Student: The target is a C-type lectin domain-containing protein from Strongyloidea.

Target sequence: MDTFKNACPDGWLRFKDSCYSKQRQKMDYDTAEQNCYAQGATLFVANSPEEWNVVMKSSTANSWTWVGLVQRQGMPTAKWQAPGAMDVSRLNWLLRPYRSGSNGWSAYSECAANFNTLPSTSSYLYFYPCTLQFASICERNSSFH

Starting minibinder: MTIEELVELVANQYNLGKKDREELLKKVIKEYKKNGAKFTEEELFDAIHKAVLKVLQKRAKKQ

A model of the two together, with the target as the first chain:
Amino acid sequence: MDTFKNACPDGWLRFKDSCYSKQRQKMDYDTAEQNCYAQGATLFVANSPEEWNVVMKSSTANSWTWVGLVQRQGMPTAKWQAPGAMDVSRLNWLLRPYRSGSNGWSAYSECAANFNTLPSTSSYLYFYPCTLQFASICERNSSFH
Amino acid sequence: MTIEELVELVANQYNLGKKDREELLKKVIKEYKKNGAKFTEEELFDAIHKAVLKVLQKRAKKQ
Repeated sequence: MDTFKNACPDGWLRFKDSCYSKQRQKMDYDTAEQNCYAQGATLFVANSPEEWNVVMKSSTANSWTWVGLVQRQGMPTAKWQAPGAMDVSRLNWLLRPYRSGSNGWSAYSECAANFNTLPSTSSYLYFYPCTLQFASICERNSSFH
Repeated sequence: MTIEELVELVANQYNLGKKDREELLKKVIKEYKKNGAKFTEEELFDAIHKAVLKVLQKRAKKQ
């Protein structure tokens, strides 16, 4: 009997309707994004604090992880690279409360990454130059297969 | 955590060598004294991160 459950590729984490794969190889932001595209995915975009917590708990330990969150010069605030995402002000920024231009942001540091401490008792988000090479997480929709 | 412990924690995140760690600590101690003992732990982490980026930028300019 076939099932109607959503499925993820082998080795991918599932949360609700999405699949996530951590990419341990360090890459700059643009390369990490293209690497996700090559896998039919995009860089991780959190739709809720619950999704953020579940996915980031599985991220590469004691390492920075690129996510699909950037603030380009001239933008009023950080912006998720996909619609329907959670309010950026609710994320676990190093300096709280979040203010545009805080947490390392500058015209030369436009890409956001999260540091996952071990044990996972404290993690924080910060802006870095998009040319730095970090781990990443790819996200795609689950499918019936 | 002490200032030295916080600097070491951040230096580990960037995998800094011994010489860069020493330079980082000097910069952080100088900044801490300049601004007084009013840093929260989060503000101190932010200052340390900024200091690391300056150290790395300085090294990238030297060939």

Tutor: All structures and binding outcomes here are computed, and none has been checked by experiment.

Student: What does E43→F + D46→Y do? In the binder's third helix, E43 grazes target L95, while D46 rests against L95 and Y126 and hydrogen-bonds to Y126.

Tutor: Predicted affinity is lower, and the model finds no reliable pose. Losing the aspartate's hydrogen bond may matter, but the two mutations can't be judged separately.

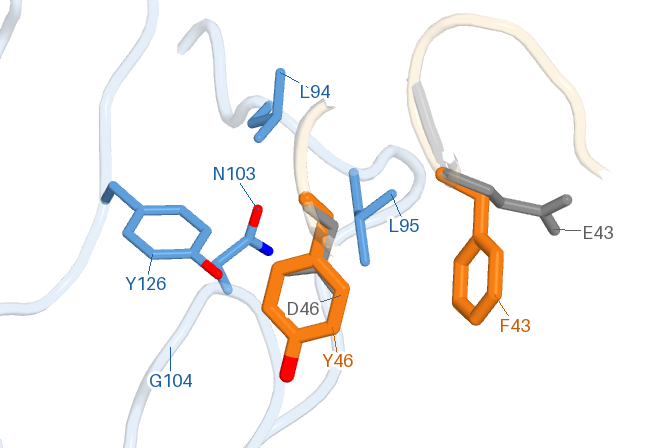
E43→F + D46→Y near target L94, L95 and Y126, with old side chains gray, new ones orange and target residues blue. Only one of the repeated predictions is pictured each time, with dashes for its possible hydrogen bonds; some don't hold up in repeat predictions, and the text doesn't count them.

Student: And Q13→A, in the first helix? The glutamine lies against target F115 and hydrogen-bonds to Y124.

Tutor: Predicted affinity is much higher, making this the best design so far. The binder shifts, and A13 meets target Y128 and F134. Binder Q57 reaches target Y108, F45 meets target Y126, and H49 moves a hydrogen bond from Y128 to Y126. A small side chain probably lets the helix settle closer to the aromatic surface.

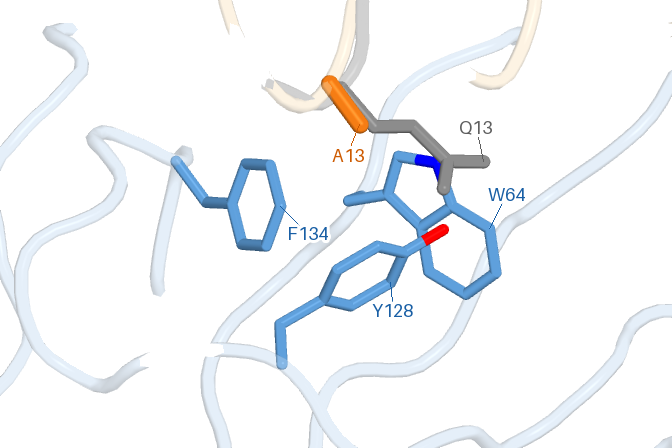
Q13→A with target W64, Y128 and F134.

Student: With that alanine against target Y128 and F134, how does A13→K fare?

Tutor: It gives far lower predicted affinity and no dependable pose. A long, charged side chain likely fits poorly among those rings.

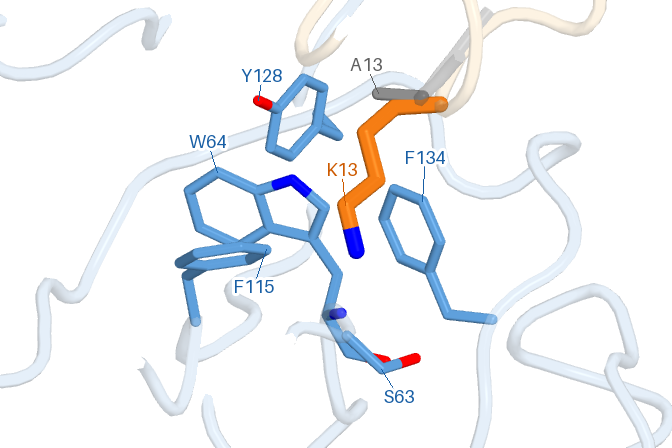
A13→K near target W64, Y128 and F134.

Student: What about A13→M, beside the same rings?

Tutor: Again predicted affinity is much lower, with the placement uncertain. Methionine is uncharged and usually suits aromatic neighbors, so size looks like the problem.

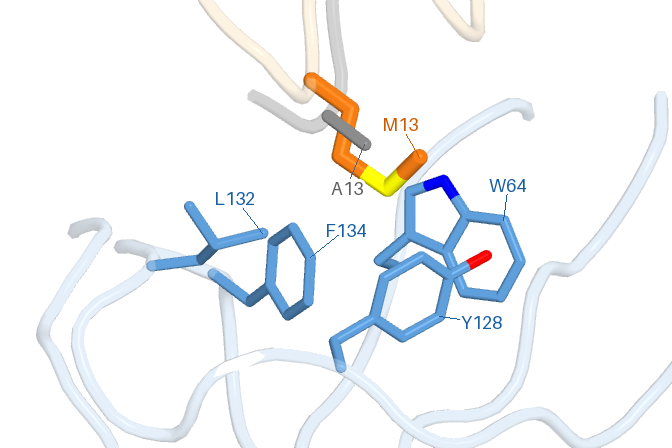
A13→M near target W64, Y128, L132 and F134.

Student: L9, also in the binder's first helix, touches target F115. What happens with L9→I?

Tutor: Predicted affinity is higher, so I9 joins A13 in the best design so far. It touches target W64 as well as F115, perhaps because its branching suits that pair. Binder E41 and F45 now engage target Y124, and H49 meets W64, while the Y108 contact and some Y126 contacts go.

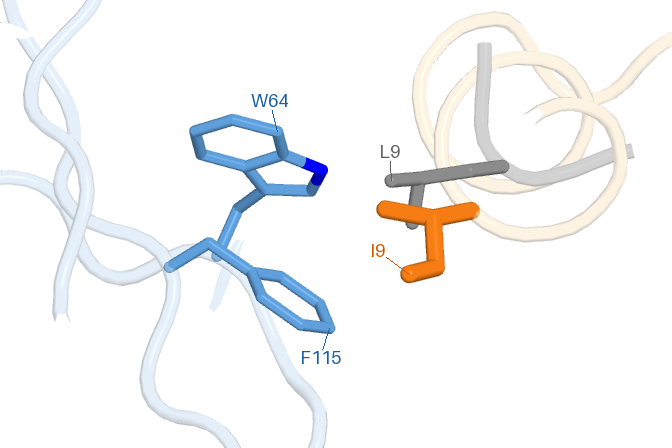
L9→I with target W64 and F115.

Student: Binder A13 now nestles against target W64, Y128 and F134. What does A13→Y give?

Tutor: A far lower predicted affinity, without a trustworthy pose. There seems to be no room for another ring.

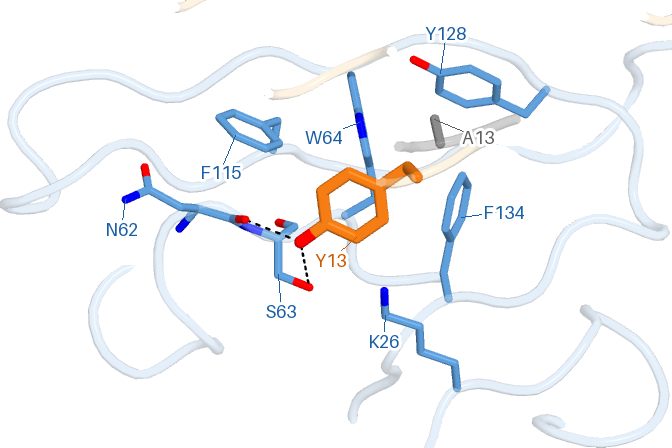
A13→Y near target W64, F115, Y128 and F134.

Student: And A13→K against those same target residues, now that I9 is present?

Tutor: Predicted affinity is still much lower than with alanine, and the pose is unresolved. The change at position 9 apparently opens no space for lysine.

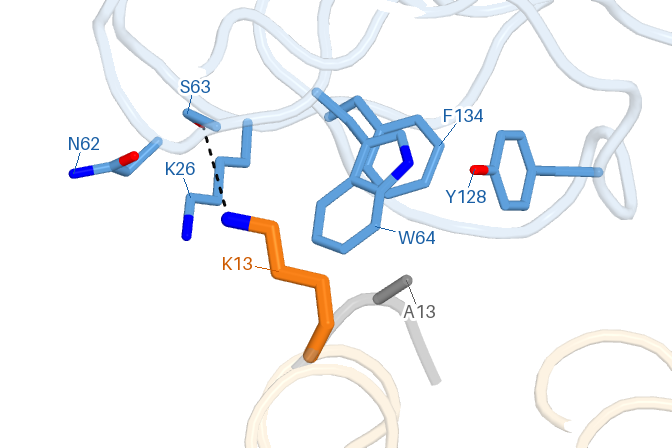
A13→K near target W64, Y128 and F134.

Student: Binder D46 touches target L95 and hydrogen-bonds to Y126. How about D46→H?

Tutor: That candidate has lower predicted affinity. Histidine keeps the L95 contact but loses the hydrogen bond, suggesting that the short carboxylate is better placed to accept one from the tyrosine hydroxyl.

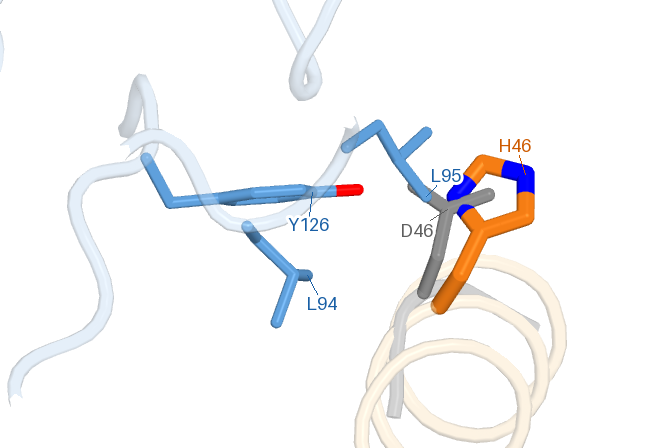
D46→H with target L94, L95 and Y126.

Student: What of E42→D? This third-helix glutamate lies against target L94 and Y124.

Tutor: Predicted affinity is about the same, so E42 stays. The shorter aspartate reaches only L94. Binder N12 gains target W64, H49 trades W64 for Y124, and E41 loses its hydrogen bond to Y124. These changes may roughly cancel.

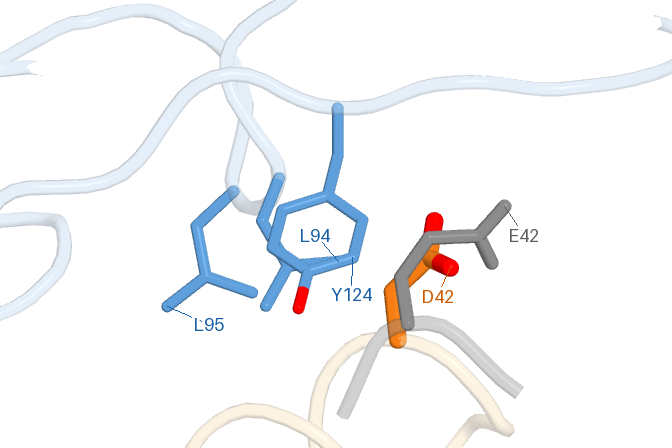
E42→D with target L94, L95 and Y124.

Student: Binder I9 sits against target W64 and F115. What does I9→F do?

Tutor: It leaves predicted affinity lower. Phenylalanine touches both residues, but the binder loses E41's bond to Y124 and H49's contact with W64. The larger ring may nudge the helices out of their best fit.

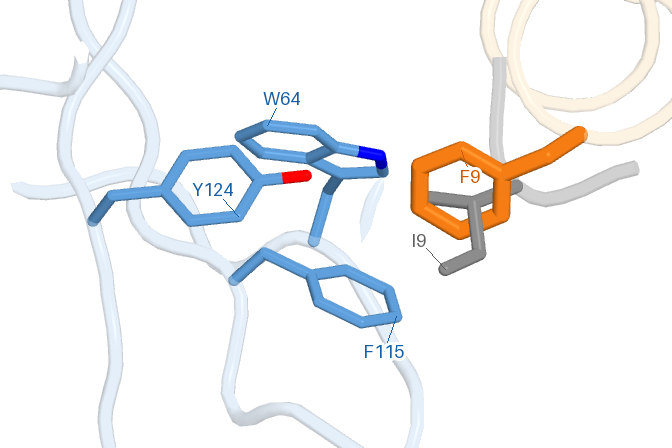
I9→F with target W64, F115 and Y124.

Student: And I9→V, facing the same pair?

Tutor: Predicted affinity is essentially unchanged, and I9 stays. Valine reaches both rings, though binder H49 leaves W64. A compact hydrophobic side chain branched near the backbone seems sufficient.

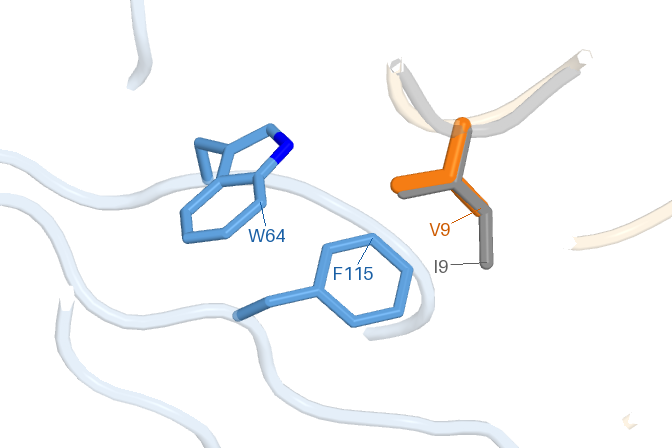
I9→V with target W64 and F115.

Student: How about I9→K at that W64 and F115 contact?

Tutor: Here predicted affinity is far lower, and no convincing pose emerges. Burying a charge against this nonpolar patch is probably costly.

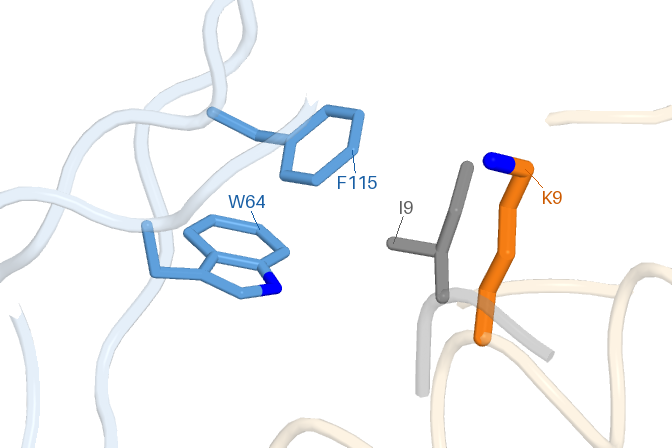
I9→K near target W64 and F115.

Student: H49, in the binder's third helix, touches target W64, Y126 and Y128 and hydrogen-bonds to Y128. What follows from H49→P?

Tutor: Much lower predicted affinity, with no reliable placement. Proline can't supply the side-chain hydrogen bond and may also distort the helix.

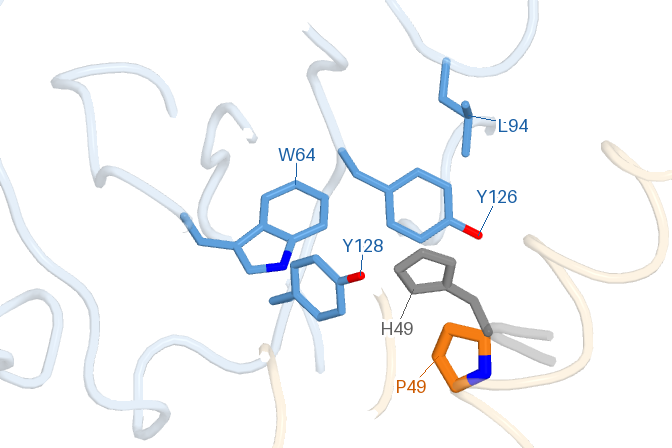
H49→P near target W64, Y126 and Y128.

Student: What about E42→Y + V52→A? Binder E42 contacts target L94 and Y124, while V52, on the same helix, has no lasting target contact.

Tutor: Predicted affinity is higher, and both mutations enter the best design so far. Y42 only brushes target L94 and L95, and A52 makes no lasting contact. Binder N12 gains target W64, and H49 leaves W64 to pack against and hydrogen-bond to Y124. A13's contact with F134 and E41's bond to Y124 disappear. Similar shifts accompany E42→D without a gain, so the contacts don't explain this result, and neither mutation can take the credit alone.

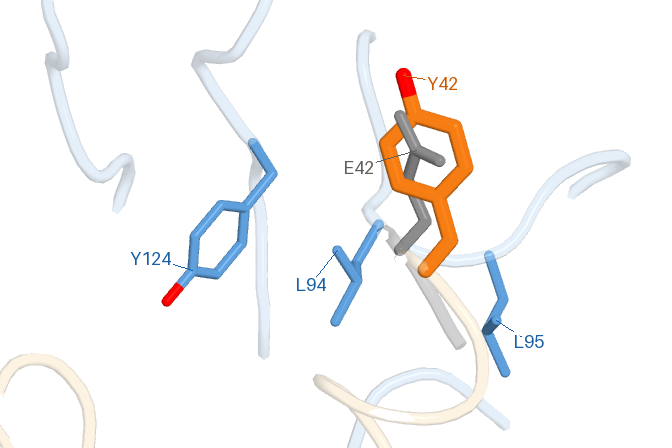
E42→Y with target L94, L95 and Y124.

Student: Binder A13 now touches target W64, and F45 lies against L94 and Y124. How does A13→S + F45→A fare?

Tutor: Its predicted affinity is lower. S13 touches W64 and Y128, while A45 keeps only L94. Losing the phenylalanine's packing against Y124 could be responsible, as could placing a hydroxyl among the rings.

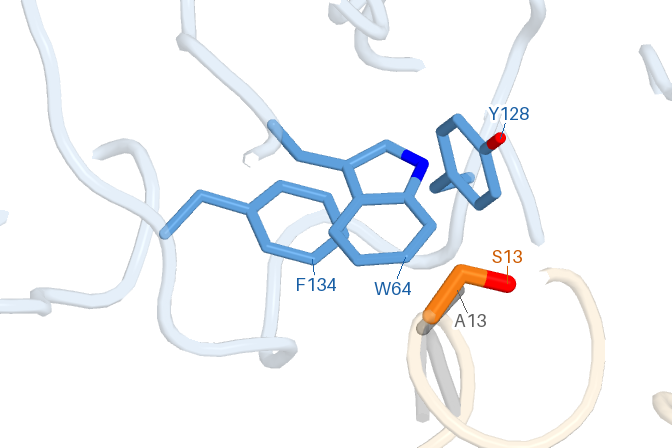
A13→S with target W64, Y128 and F134.

Student: What does H49→P do now that the histidine lies among target Y124, Y126 and Y128 and hydrogen-bonds to Y124 and Y128?

Tutor: Predicted affinity is far lower here too. Proline touches only Y126, and binder N12 and A13 lose target W64. New contacts elsewhere, including A13 with target F134, apparently can't replace the histidine's bonds and packing.

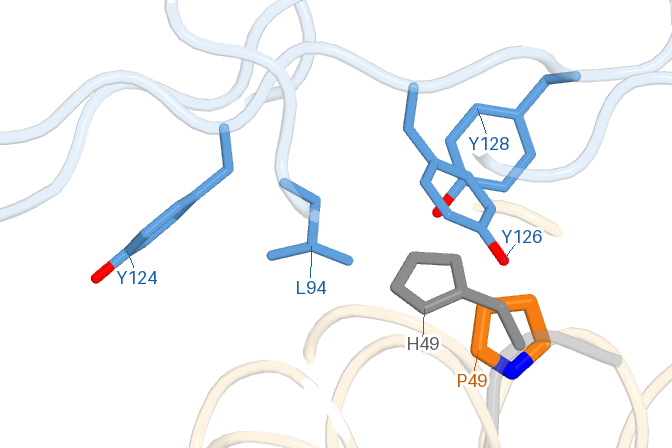
H49→P with target Y124, Y126 and Y128.

Student: And H49→V, among the same tyrosines?

Tutor: This also gives much lower predicted affinity. The binder shifts, valine reaches only Y126, and binder F45 swaps target Y124 for W64. Since valine lacks proline's backbone restriction, helix distortion is unlikely to be the whole story: the polar ring itself seems important.

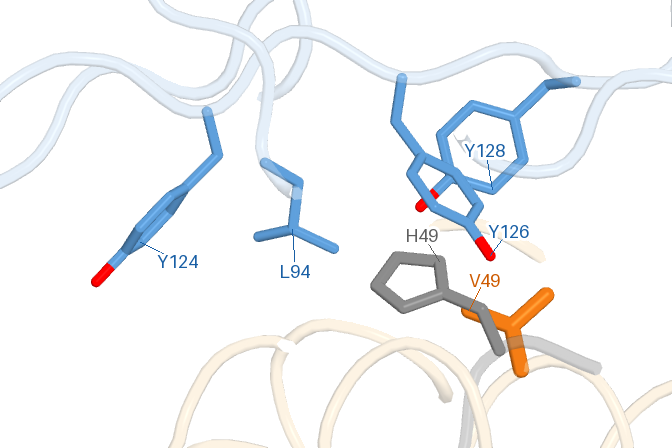
H49→V with target Y124, Y126 and Y128.

Student: What about N12→L + H49→Y? Binder N12 touches target W64, and H49 has those tyrosine contacts and hydrogen bonds.

Tutor: Predicted affinity ends up far lower. In a shifted pose, L12 meets target F115, and Y49 touches only Y128, without the hydrogen bonds. Binder Y14 loses target P129, and D46 loses L95. Tyrosine may be too long for the histidine's site, though N12→L could contribute.

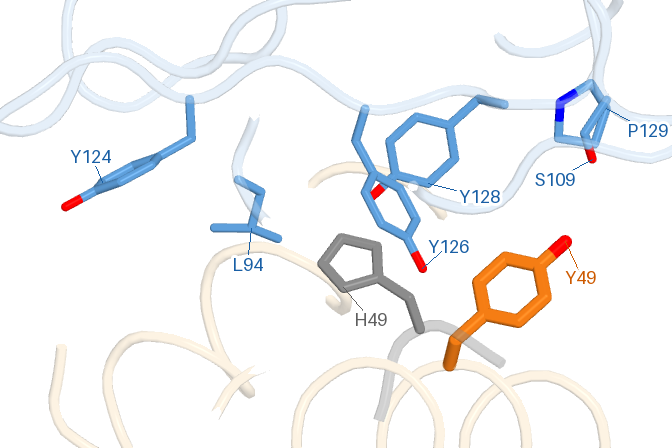
H49→Y with target Y124, Y126, Y128 and P129.

Student: And Y42→R + H49→F? Binder Y42 skims target L94 and L95, while H49 bonds to Y124 and Y128 and also touches Y126.

Tutor: The pair has lower predicted affinity. F49 lies against target L94, Y126 and Y128, but its side chain can't make the histidine's hydrogen bonds. R42 touches L94 and Y124 and bonds to the target backbone at W93 and L94, yet sits near the target's positively charged R96. Either the missing bonds or charge repulsion could explain the drop.

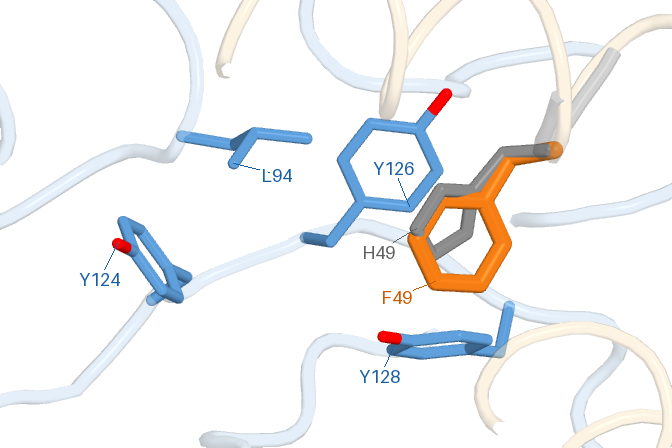
H49→F with target L94, Y124, Y126 and Y128.

Student: Which design comes out best overall?

Tutor: The one carrying L9→I + Q13→A + E42→Y + V52→A. Its predicted affinity is much higher than the starting design's, and its interface is modelled with confidence.

Final sequence: MTIEELVEIVANAYNLGKKDREELLKKVIKEYKKNGAKFTEYELFDAIHKAALKVLQKRAKKQ

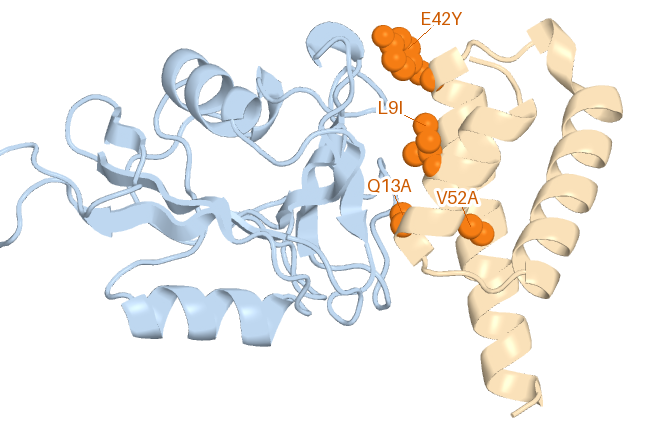
The final complex, with the target pale blue, the binder pale orange and the side chains that differ from the start as orange spheres.

Student: So what does this target want from a binder?

Tutor: The predictions favor a close fit to its aromatic surface. On the binder's first helix, that means isoleucine or valine at position 9, against target W64 and F115, and a tiny alanine at 13, against W64. Binder N12 also meets W64, and Y14 covers target Y128, P129 and L132, though neither is tested alone.

On the third helix, they favor histidine at 49, packed among the target's tyrosines and hydrogen-bonded to Y124 and Y128, and aspartate at 46, touching L95 and bonded to Y126. Binder F45 adds hydrophobic packing against target L94 and Y124, while the separate roles of Y42 and A52 remain unclear.

The predictions argue against long or bulky side chains at 13, lysine or a large ring at 9, and replacements at 46 or 49 that give up the hydrogen bonds to the target's tyrosines.